Researcher: The target is an SRPBCC family protein from Acidobacteriota, possibly one domain of it: MSVRDIPRSEWPTALQEFSNDHRAWLATVERIDVVGERHVEAVERPLSAVTPEMEARRVVGIAIQFQADSHSRTVHVNTPTRLRVDQSGGGTARALEIEAANGERTRIRFRAIPLPEALDGIAPGEI

The starting minibinder is: SEEKIAEKAKEIIAKIRGGGYLTPEDRAALKAFEEEVKKELPENEAQRYFVKIYLAYLEELKNNPGFREARDARRAARRAAQ

In silico complex, binder last:
Amino acid sequence: MSVRDIPRSEWPTALQEFSNDHRAWLATVERIDVVGERHVEAVERPLSAVTPEMEARRVVGIAIQFQADSHSRTVHVNTPTRLRVDQSGGGTARALEIEAANGERTRIRFRAIPLPEALDGIAPGEI
Amino acid sequence: SEEKIAEKAKEIIAKIRGGGYLTPEDRAALKAFEEEVKKELPENEAQRYFVKIYLAYLEELKNNPGFREARDARRAARRAAQ
Repeated sequence: MSVRDIPRSEWPTALQEFSNDHRAWLATVERIDVVGERHVEAVERPLSAVTPEMEARRVVGIAIQFQADSHSRTVHVNTPTRLRVDQSGGGTARALEIEAANGERTRIRFRAIPLPEALDGIAPGEI
Repeated sequence: SEEKIAEKAKEIIAKIRGGGYLTPEDRAALKAFEEEVKKELPENEAQRYFVKIYLAYLEELKNNPGFREARDARRAARRAAQ
């Protein structure tokens, strides 16, 4: 178990490492508002990067870039207050969650692609 | 080596785009490829190849009705055998 809060001083490095580890992975991006309602921004789209938006040496925002059909798209999180990484299984992280000052959370999650099963359209656990 | 893995991935994608890669032998080859890649590369790099192949497959399903019908027939036959 493995949800880890990232100290703010480490955010630029952690986001760079997260971006490198997940470049071109299929990302699902959701915003979760303060009442817990989910708003889907992307479903299984190739991730380009997750980058800090800097003012002087402070992180004032986080940009999530991914491919949407024929163009790239960016989801911006303004005034982030918490950054959490879900590293279940001890390997490459499976999710990133960014909480903003307005209480809204943005979550990026990934699904591993098991080739024979995925090409047959078999859901995980289906035989 | 990764160079050989990239070449194999290109061949798999080309066969998918040609409407192939639908037999039990093809699936065994994909499983062998998946195992080879996982042995040779770290997870983040391996997944990039799997995603590339998967996206090519989805595109072929979208653009080729015969390919889609063949996939659907395989799924139906598998469910009937269970």

Modeller: All structures and effects here come from comparing computed predictions, not from measurement.

Researcher: What happens with glycine in place of the binder's Asn44, lysine in place of Arg48, serine in place of Val51 and isoleucine in place of Ala56?

Modeller: A large predicted loss. Gly44 keeps the backbone hydrogen bond to target Trp25 but stops packing against that residue and Asp21. Lys48 still bonds to the target backbone at Asn20, but loses arginine's hold on Arg23 and Ala24. Binder Glu43 also releases target Thr92.

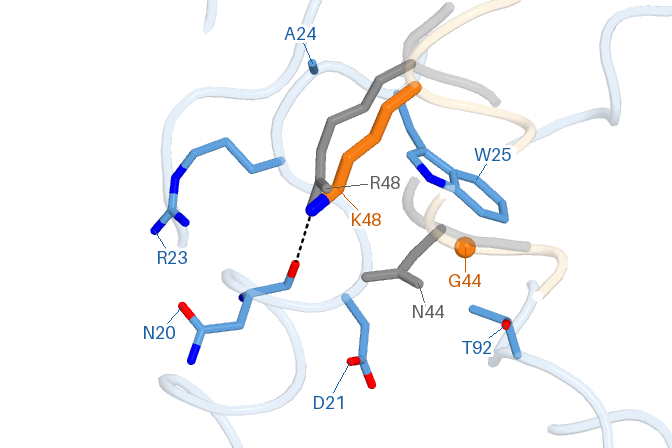
Lysine in place of Arg48 and glycine in place of Asn44 near target Asn20, Arg23 and Trp25, with old side chains gray, new ones orange and target residues blue. The close-ups each come from a single predicted structure, whose polar contacts are dashed; only those that persist from model to model count as bonds in the text.

Researcher: And asparagine in place of Ala9, serine in place of Val51 and glutamine in place of Glu60?

Modeller: This variant is predicted to bind more weakly. Ser51 touches target Leu26 as valine did, and the other two positions make no lasting contact. Binder Leu55 gains target Pro46 while Gln47 loses target Ile113, so the contacts give no clear cause.

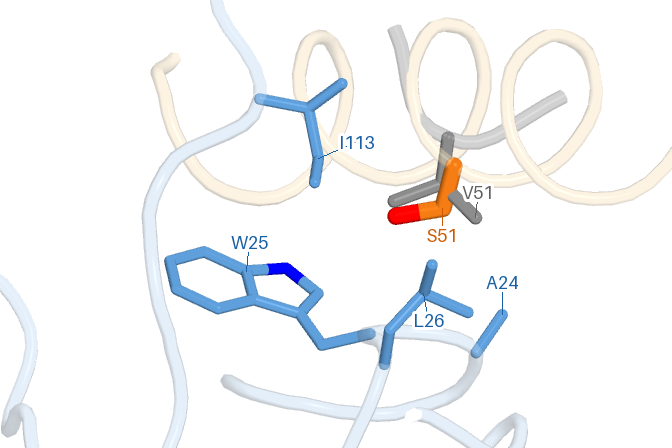
Serine in place of Val51, with target Trp25, Leu26 and Ile113.

Researcher: What about leucine in place of Lys8, phenylalanine in place of Tyr21 and alanine in place of Ile53?

Modeller: They are predicted to destabilize the complex greatly. Only Ile53 was at the interface, against target Leu115, and alanine merely grazes target Leu119. Shrinking that side chain probably leaves a hydrophobic gap. Binder Glu43 also loses its salt bridge to target Arg94.

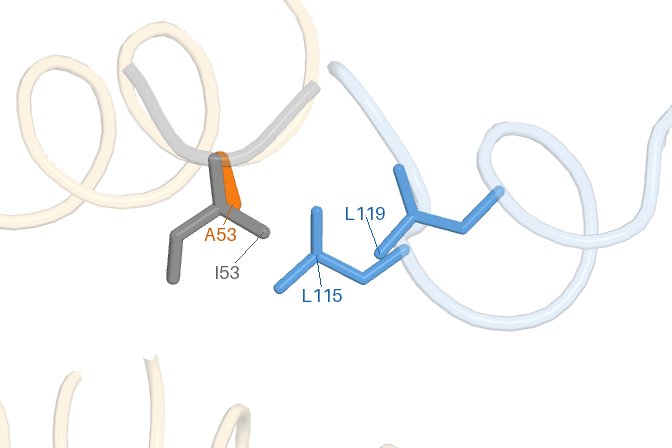
Alanine in place of Ile53, with target Leu115 and Leu119.

Researcher: Suppose we put methionine in place of Asn44, tyrosine in place of Phe50 and leucine in place of Val51?

Modeller: The predicted loss is large, with no reliable binding arrangement. The original residues lie against target Asp21, Trp25, Leu26, Ile113 and Leu115. Every replacement is bigger, so crowding is plausible, but there are no trustworthy new contacts to confirm it.

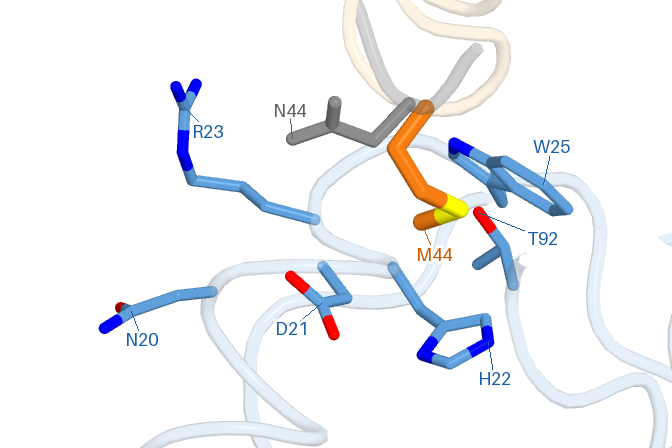
Methionine in place of Asn44, overlaid on the earlier pose near target Asp21 and Trp25.

Researcher: How about methionine in place of Arg27, leucine in place of Asn44, threonine in place of Phe50 and tryptophan in place of Leu55?

Modeller: Binding is predicted to be far weaker, and the binder's placement is uncertain. Methionine cannot form Arg27's salt bridge to target Asp120, threonine offers target Ile113 and Leu115 less hydrophobic surface, and tryptophan adds bulk beside target Leu26. Any of these, or Leu44, could contribute.

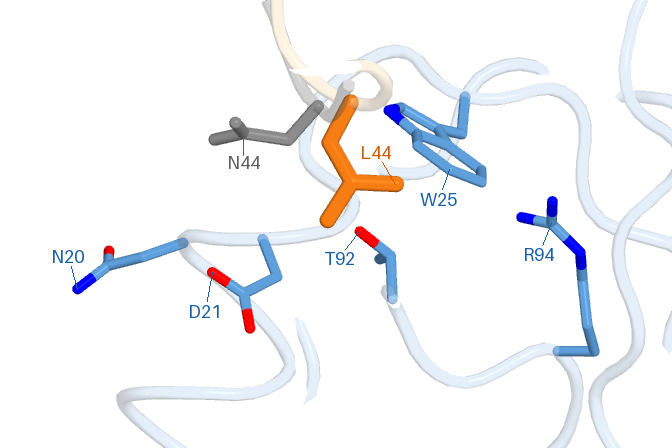
Leucine in place of Asn44, overlaid on the earlier pose near target Asp21, Trp25 and Thr92.

Researcher: What follows from lysine in place of Leu22, glycine in place of Asn44 and isoleucine in place of Leu55?

Modeller: A large predicted loss. Gly44 again keeps only its backbone bond to target Trp25. Ile55 leaves target Leu26 and just brushes Pro46, while position 22 stays out of contact. Thinner packing is a likely explanation.

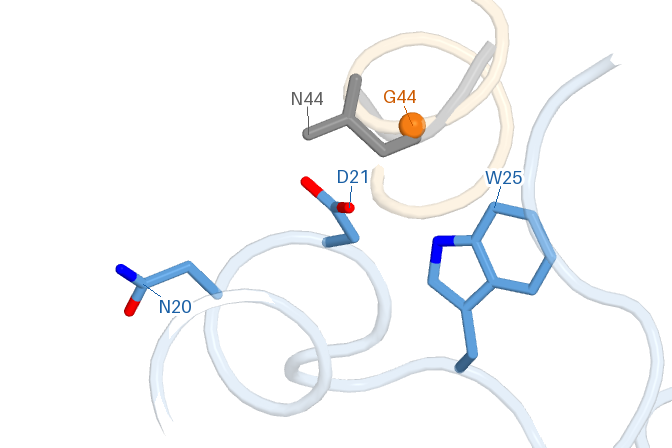
Glycine in place of Asn44, with target Asn20, Asp21 and Trp25.

Researcher: And proline in place of Asn44, serine in place of Val51 and methionine in place of Arg78?

Modeller: This is a predicted gain, and becomes the running best. Pro44 keeps the backbone bond to target Trp25 and the packing against Asp21; its rigid ring may suit the start of the third helix. Met78 trades a salt bridge to target Asp120 for packing against Asp120 and Ile122, and binder Lys62 pairs with target Asp69. Ser51, still on target Leu26, also appeared in weaker variants, so it may simply be tolerated.

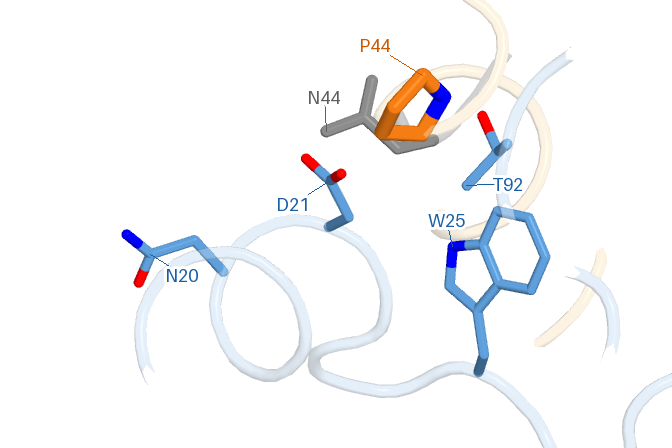
Proline in place of Asn44, with target Asp21 and Trp25.

Researcher: From there, what about leucine in place of Phe50, glutamate in place of Lys52 and lysine in place of Leu58?

Modeller: They are predicted to stabilize the complex, and all are carried forward. The contacts do not show why. Leu50 keeps target Leu115 but loses Ile113, neither Glu52 nor Lys58 makes steady contact, and binder Glu34 and Gln47 lose hydrogen bonds to the target backbone.

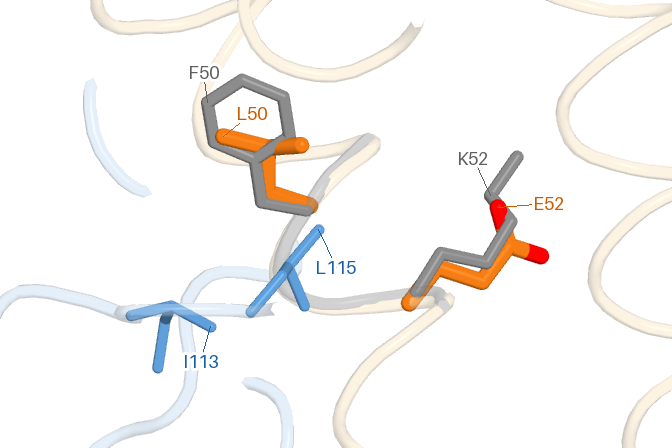
Leucine in place of Phe50 and glutamate in place of Lys52, with target Ile113 and Leu115.

Researcher: What of tryptophan in place of Arg27, asparagine in place of Glu43, isoleucine in place of Gln47 and valine in place of Tyr57?

Modeller: The variant is predicted to bind far more weakly, with no dependable pose. In the running best, Arg27 pairs with target Asp120, Glu43 bonds to target Thr92, Gln47 rests on target Trp25, and Tyr57 bonds to the backbone of target Leu119. Removing so much polar anchoring together may be the problem.

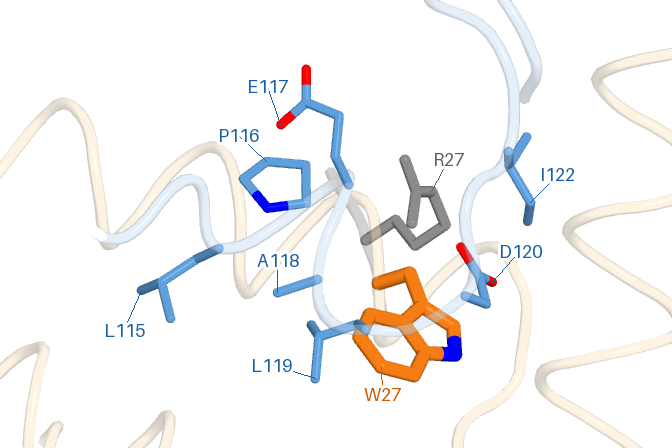
Tryptophan in place of Arg27, overlaid on the earlier pose near target Pro116 and Asp120.

Researcher: And arginine in place of Tyr54, phenylalanine in place of Tyr57 and leucine in place of Arg71?

Modeller: A large predicted loss, again without a settled pose. Tyr54 lies against target Leu26, Ile113 and Ala118 and bonds to Arg111, so arginine would bring positive charge into a hydrophobic patch beside another positive charge. Phe57 lacks the hydroxyl for bonding to the target backbone. Arg71 had little contact to lose.

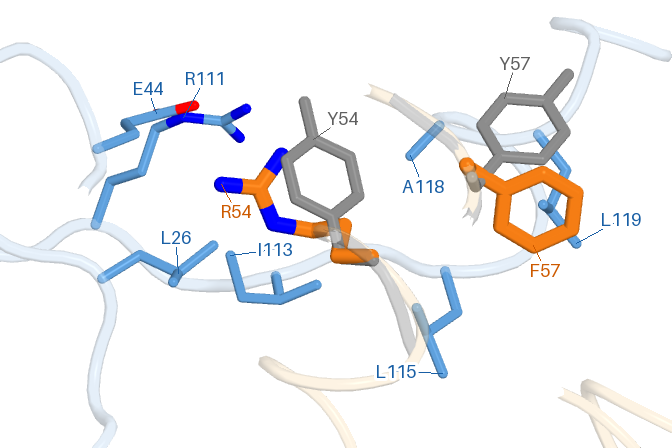
Arginine in place of Tyr54 and phenylalanine in place of Tyr57, overlaid on the earlier pose near target Leu26, Arg111 and Leu119.

Researcher: How about proline in place of Tyr21, glutamate in place of Pro24 and glutamine in place of Glu60?

Modeller: Predicted binding is essentially unchanged, and the running best stays. None of these positions holds the target before or after. Nearby contacts shift a little, with binder Leu30 gaining target Pro116 and Arg27 losing its bond to that residue's backbone.

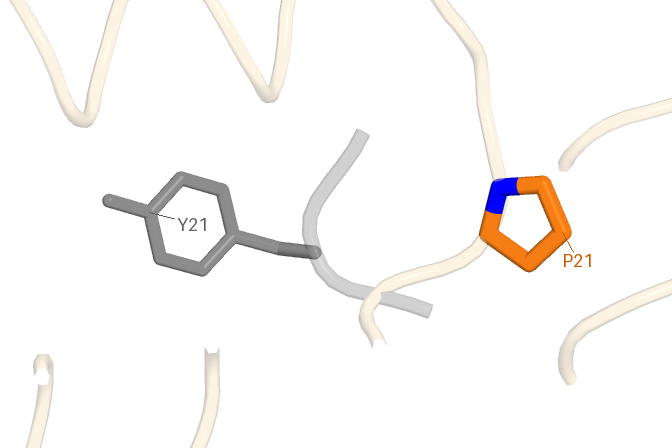
Proline in place of Tyr21, with the old binder overlaid on the new pose and no target residue near enough to draw.

Researcher: What about proline in place of Tyr21, isoleucine in place of Leu30, glutamate in place of Ala77 and arginine in place of Met78?

Modeller: This variant is predicted to bind more tightly and becomes the running best. Ile30 reaches target Leu115 as well as Leu119, and the restored Arg78 packs against target Ile122, which methionine by then only grazed. Binder Lys31 takes over from Arg27 in pairing with target Asp120. Pro21 and Glu77 make no steady contact. Fuller packing may help, though no mutation is isolated.

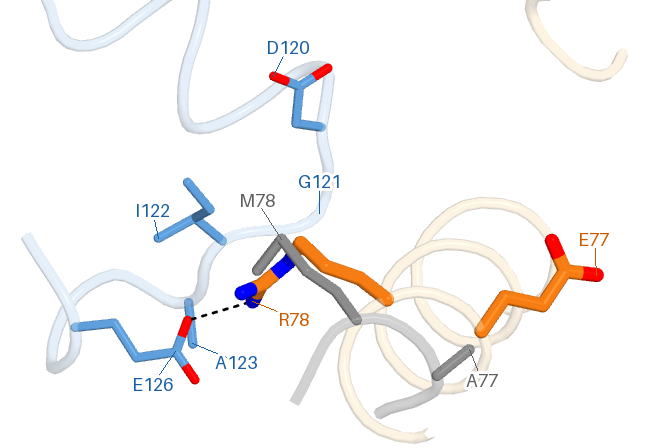
Arginine in place of Met78 and glutamate in place of Ala77, with target Asp120, Ile122 and Glu126.

Researcher: And isoleucine in place of Leu50, arginine in place of Tyr54 and glutamate in place of Arg75?

Modeller: They are predicted to destabilize the complex severely, leaving its arrangement uncertain. Leu50 currently touches target Ile113, and Tyr54 covers target Leu26 and Ile113 through Leu115, probably a poor place for charge. Glu75 would turn a salt bridge with target Glu126 into likely repulsion.

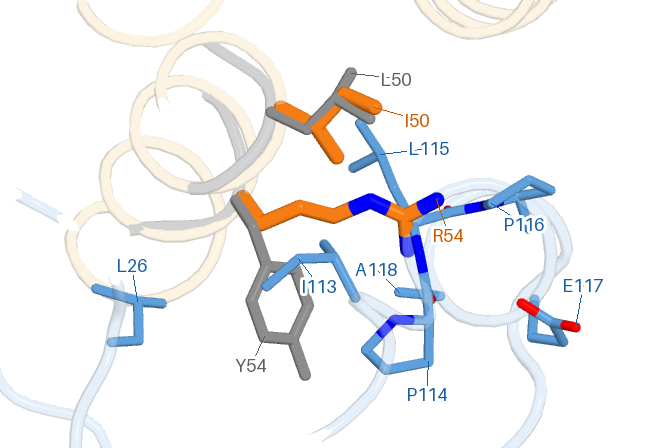
Arginine in place of Tyr54 and isoleucine in place of Leu50, overlaid on the earlier pose near target Leu26, Ile113 and Leu115.

Researcher: What happens with tryptophan in place of Arg27, isoleucine in place of Glu34 and methionine in place of Leu55?

Modeller: A large predicted loss. Trp27 spreads over target Pro116, Leu119 and Asp120, but binder Ile30 loses its packing and Lys31 its salt bridge, suggesting that the big ring displaces useful neighbours. Ile34 keeps target Pro116, while Met55 touches target Leu26 instead of Pro46.

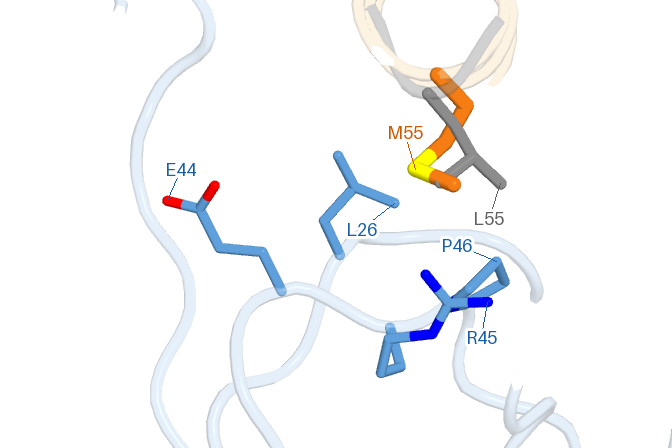
Methionine in place of Leu55, with target Leu26 and Pro46.

Researcher: How about glutamine in place of Leu22, proline in place of Arg48, proline in place of Glu59 and glutamate in place of Arg75?

Modeller: Binding is predicted to be far weaker, with no reliable placement. Leu22 was peripheral, but the rest remove Arg48's bonds to the target backbone and the salt bridges from Glu59 to target Arg45 and Arg75 to target Glu126. Prolines within the third helix probably distort it too.

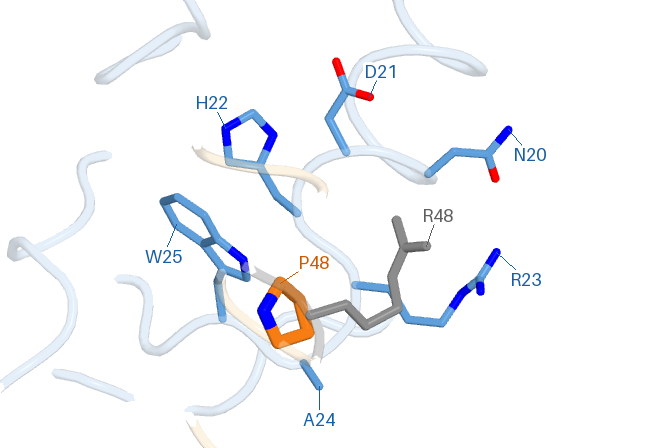
Proline in place of Arg48, with target Asn20, Arg23 and Ala24.

Researcher: And glutamate in place of Pro44, lysine in place of Arg48, glutamate in place of Leu55 and lysine in place of Arg78?

Modeller: The predicted loss is large and the pose unresolved. Glu44 would put negative charge beside target Asp21, and Glu55 would replace hydrophobic packing on target Pro46. The lysines keep the charge but lack arginine's broad hydrogen-bonding tip, which may matter at position 48.

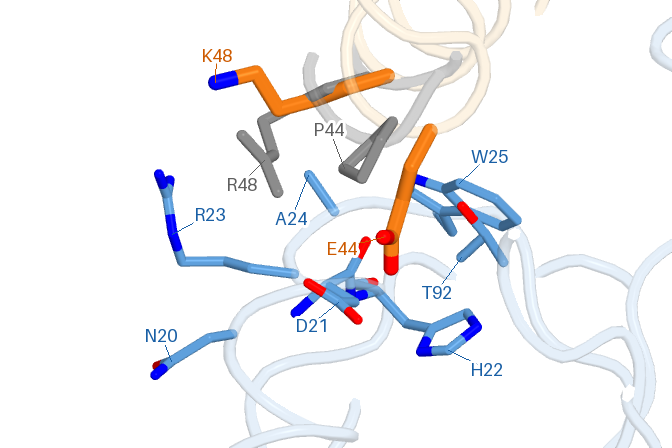
Lysine in place of Arg48 and glutamate in place of Pro44, overlaid on the earlier pose near target Asn20, Asp21 and Arg23.

Researcher: Which design is best overall?

Modeller: The one carrying Pro21, Ile30, Pro44, Leu50, Ser51, Glu52, Lys58 and Glu77. It is predicted to bind far more tightly than the start, with a confidently modelled interface: SEEKIAEKAKEIIAKIRGGGPLTPEDRAAIKAFEEEVKKELPEPEAQRYLSEIYLAYKEELKNNPGFREARDARRAERRAAQ

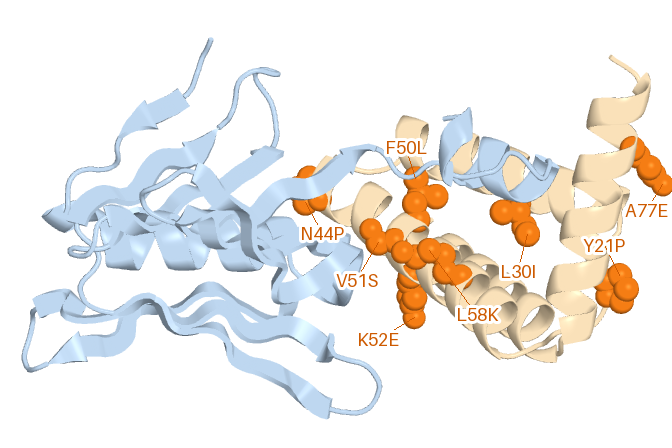
The final complex, with the target pale blue, the binder pale orange and side chains that differ from the start as orange spheres.

Researcher: What does this target want from a binder?

Modeller: The predictions favor a hydrophobic centre, with binder Ile30, Leu50, Ile53, Tyr54, Leu55 and Tyr57 covering target Leu26, Pro46, Ile113, Leu115 and Leu119. At one edge, they favor a compact proline at 44 by target Asp21 and Trp25, Glu43 bonding to target Thr92 and Arg94, and Arg48 gripping the target backbone at Asn20 and Arg23.

Complementary charges surround this. Binder Lys31, Lys58 and Lys62 meet target Asp120, Glu44 and Asp69, respectively. Binder Arg75 and Arg79 meet target Glu126, and binder Glu59 meets target Arg45.

The predictions disfavor glycine or larger side chains at 44, tryptophan at 27, alanine at 53, arginine at 54, glutamate at 75, replacing Arg48 or Leu55, and prolines in mid-helix. Because mutations always came in groups, each of these preferences is an inference.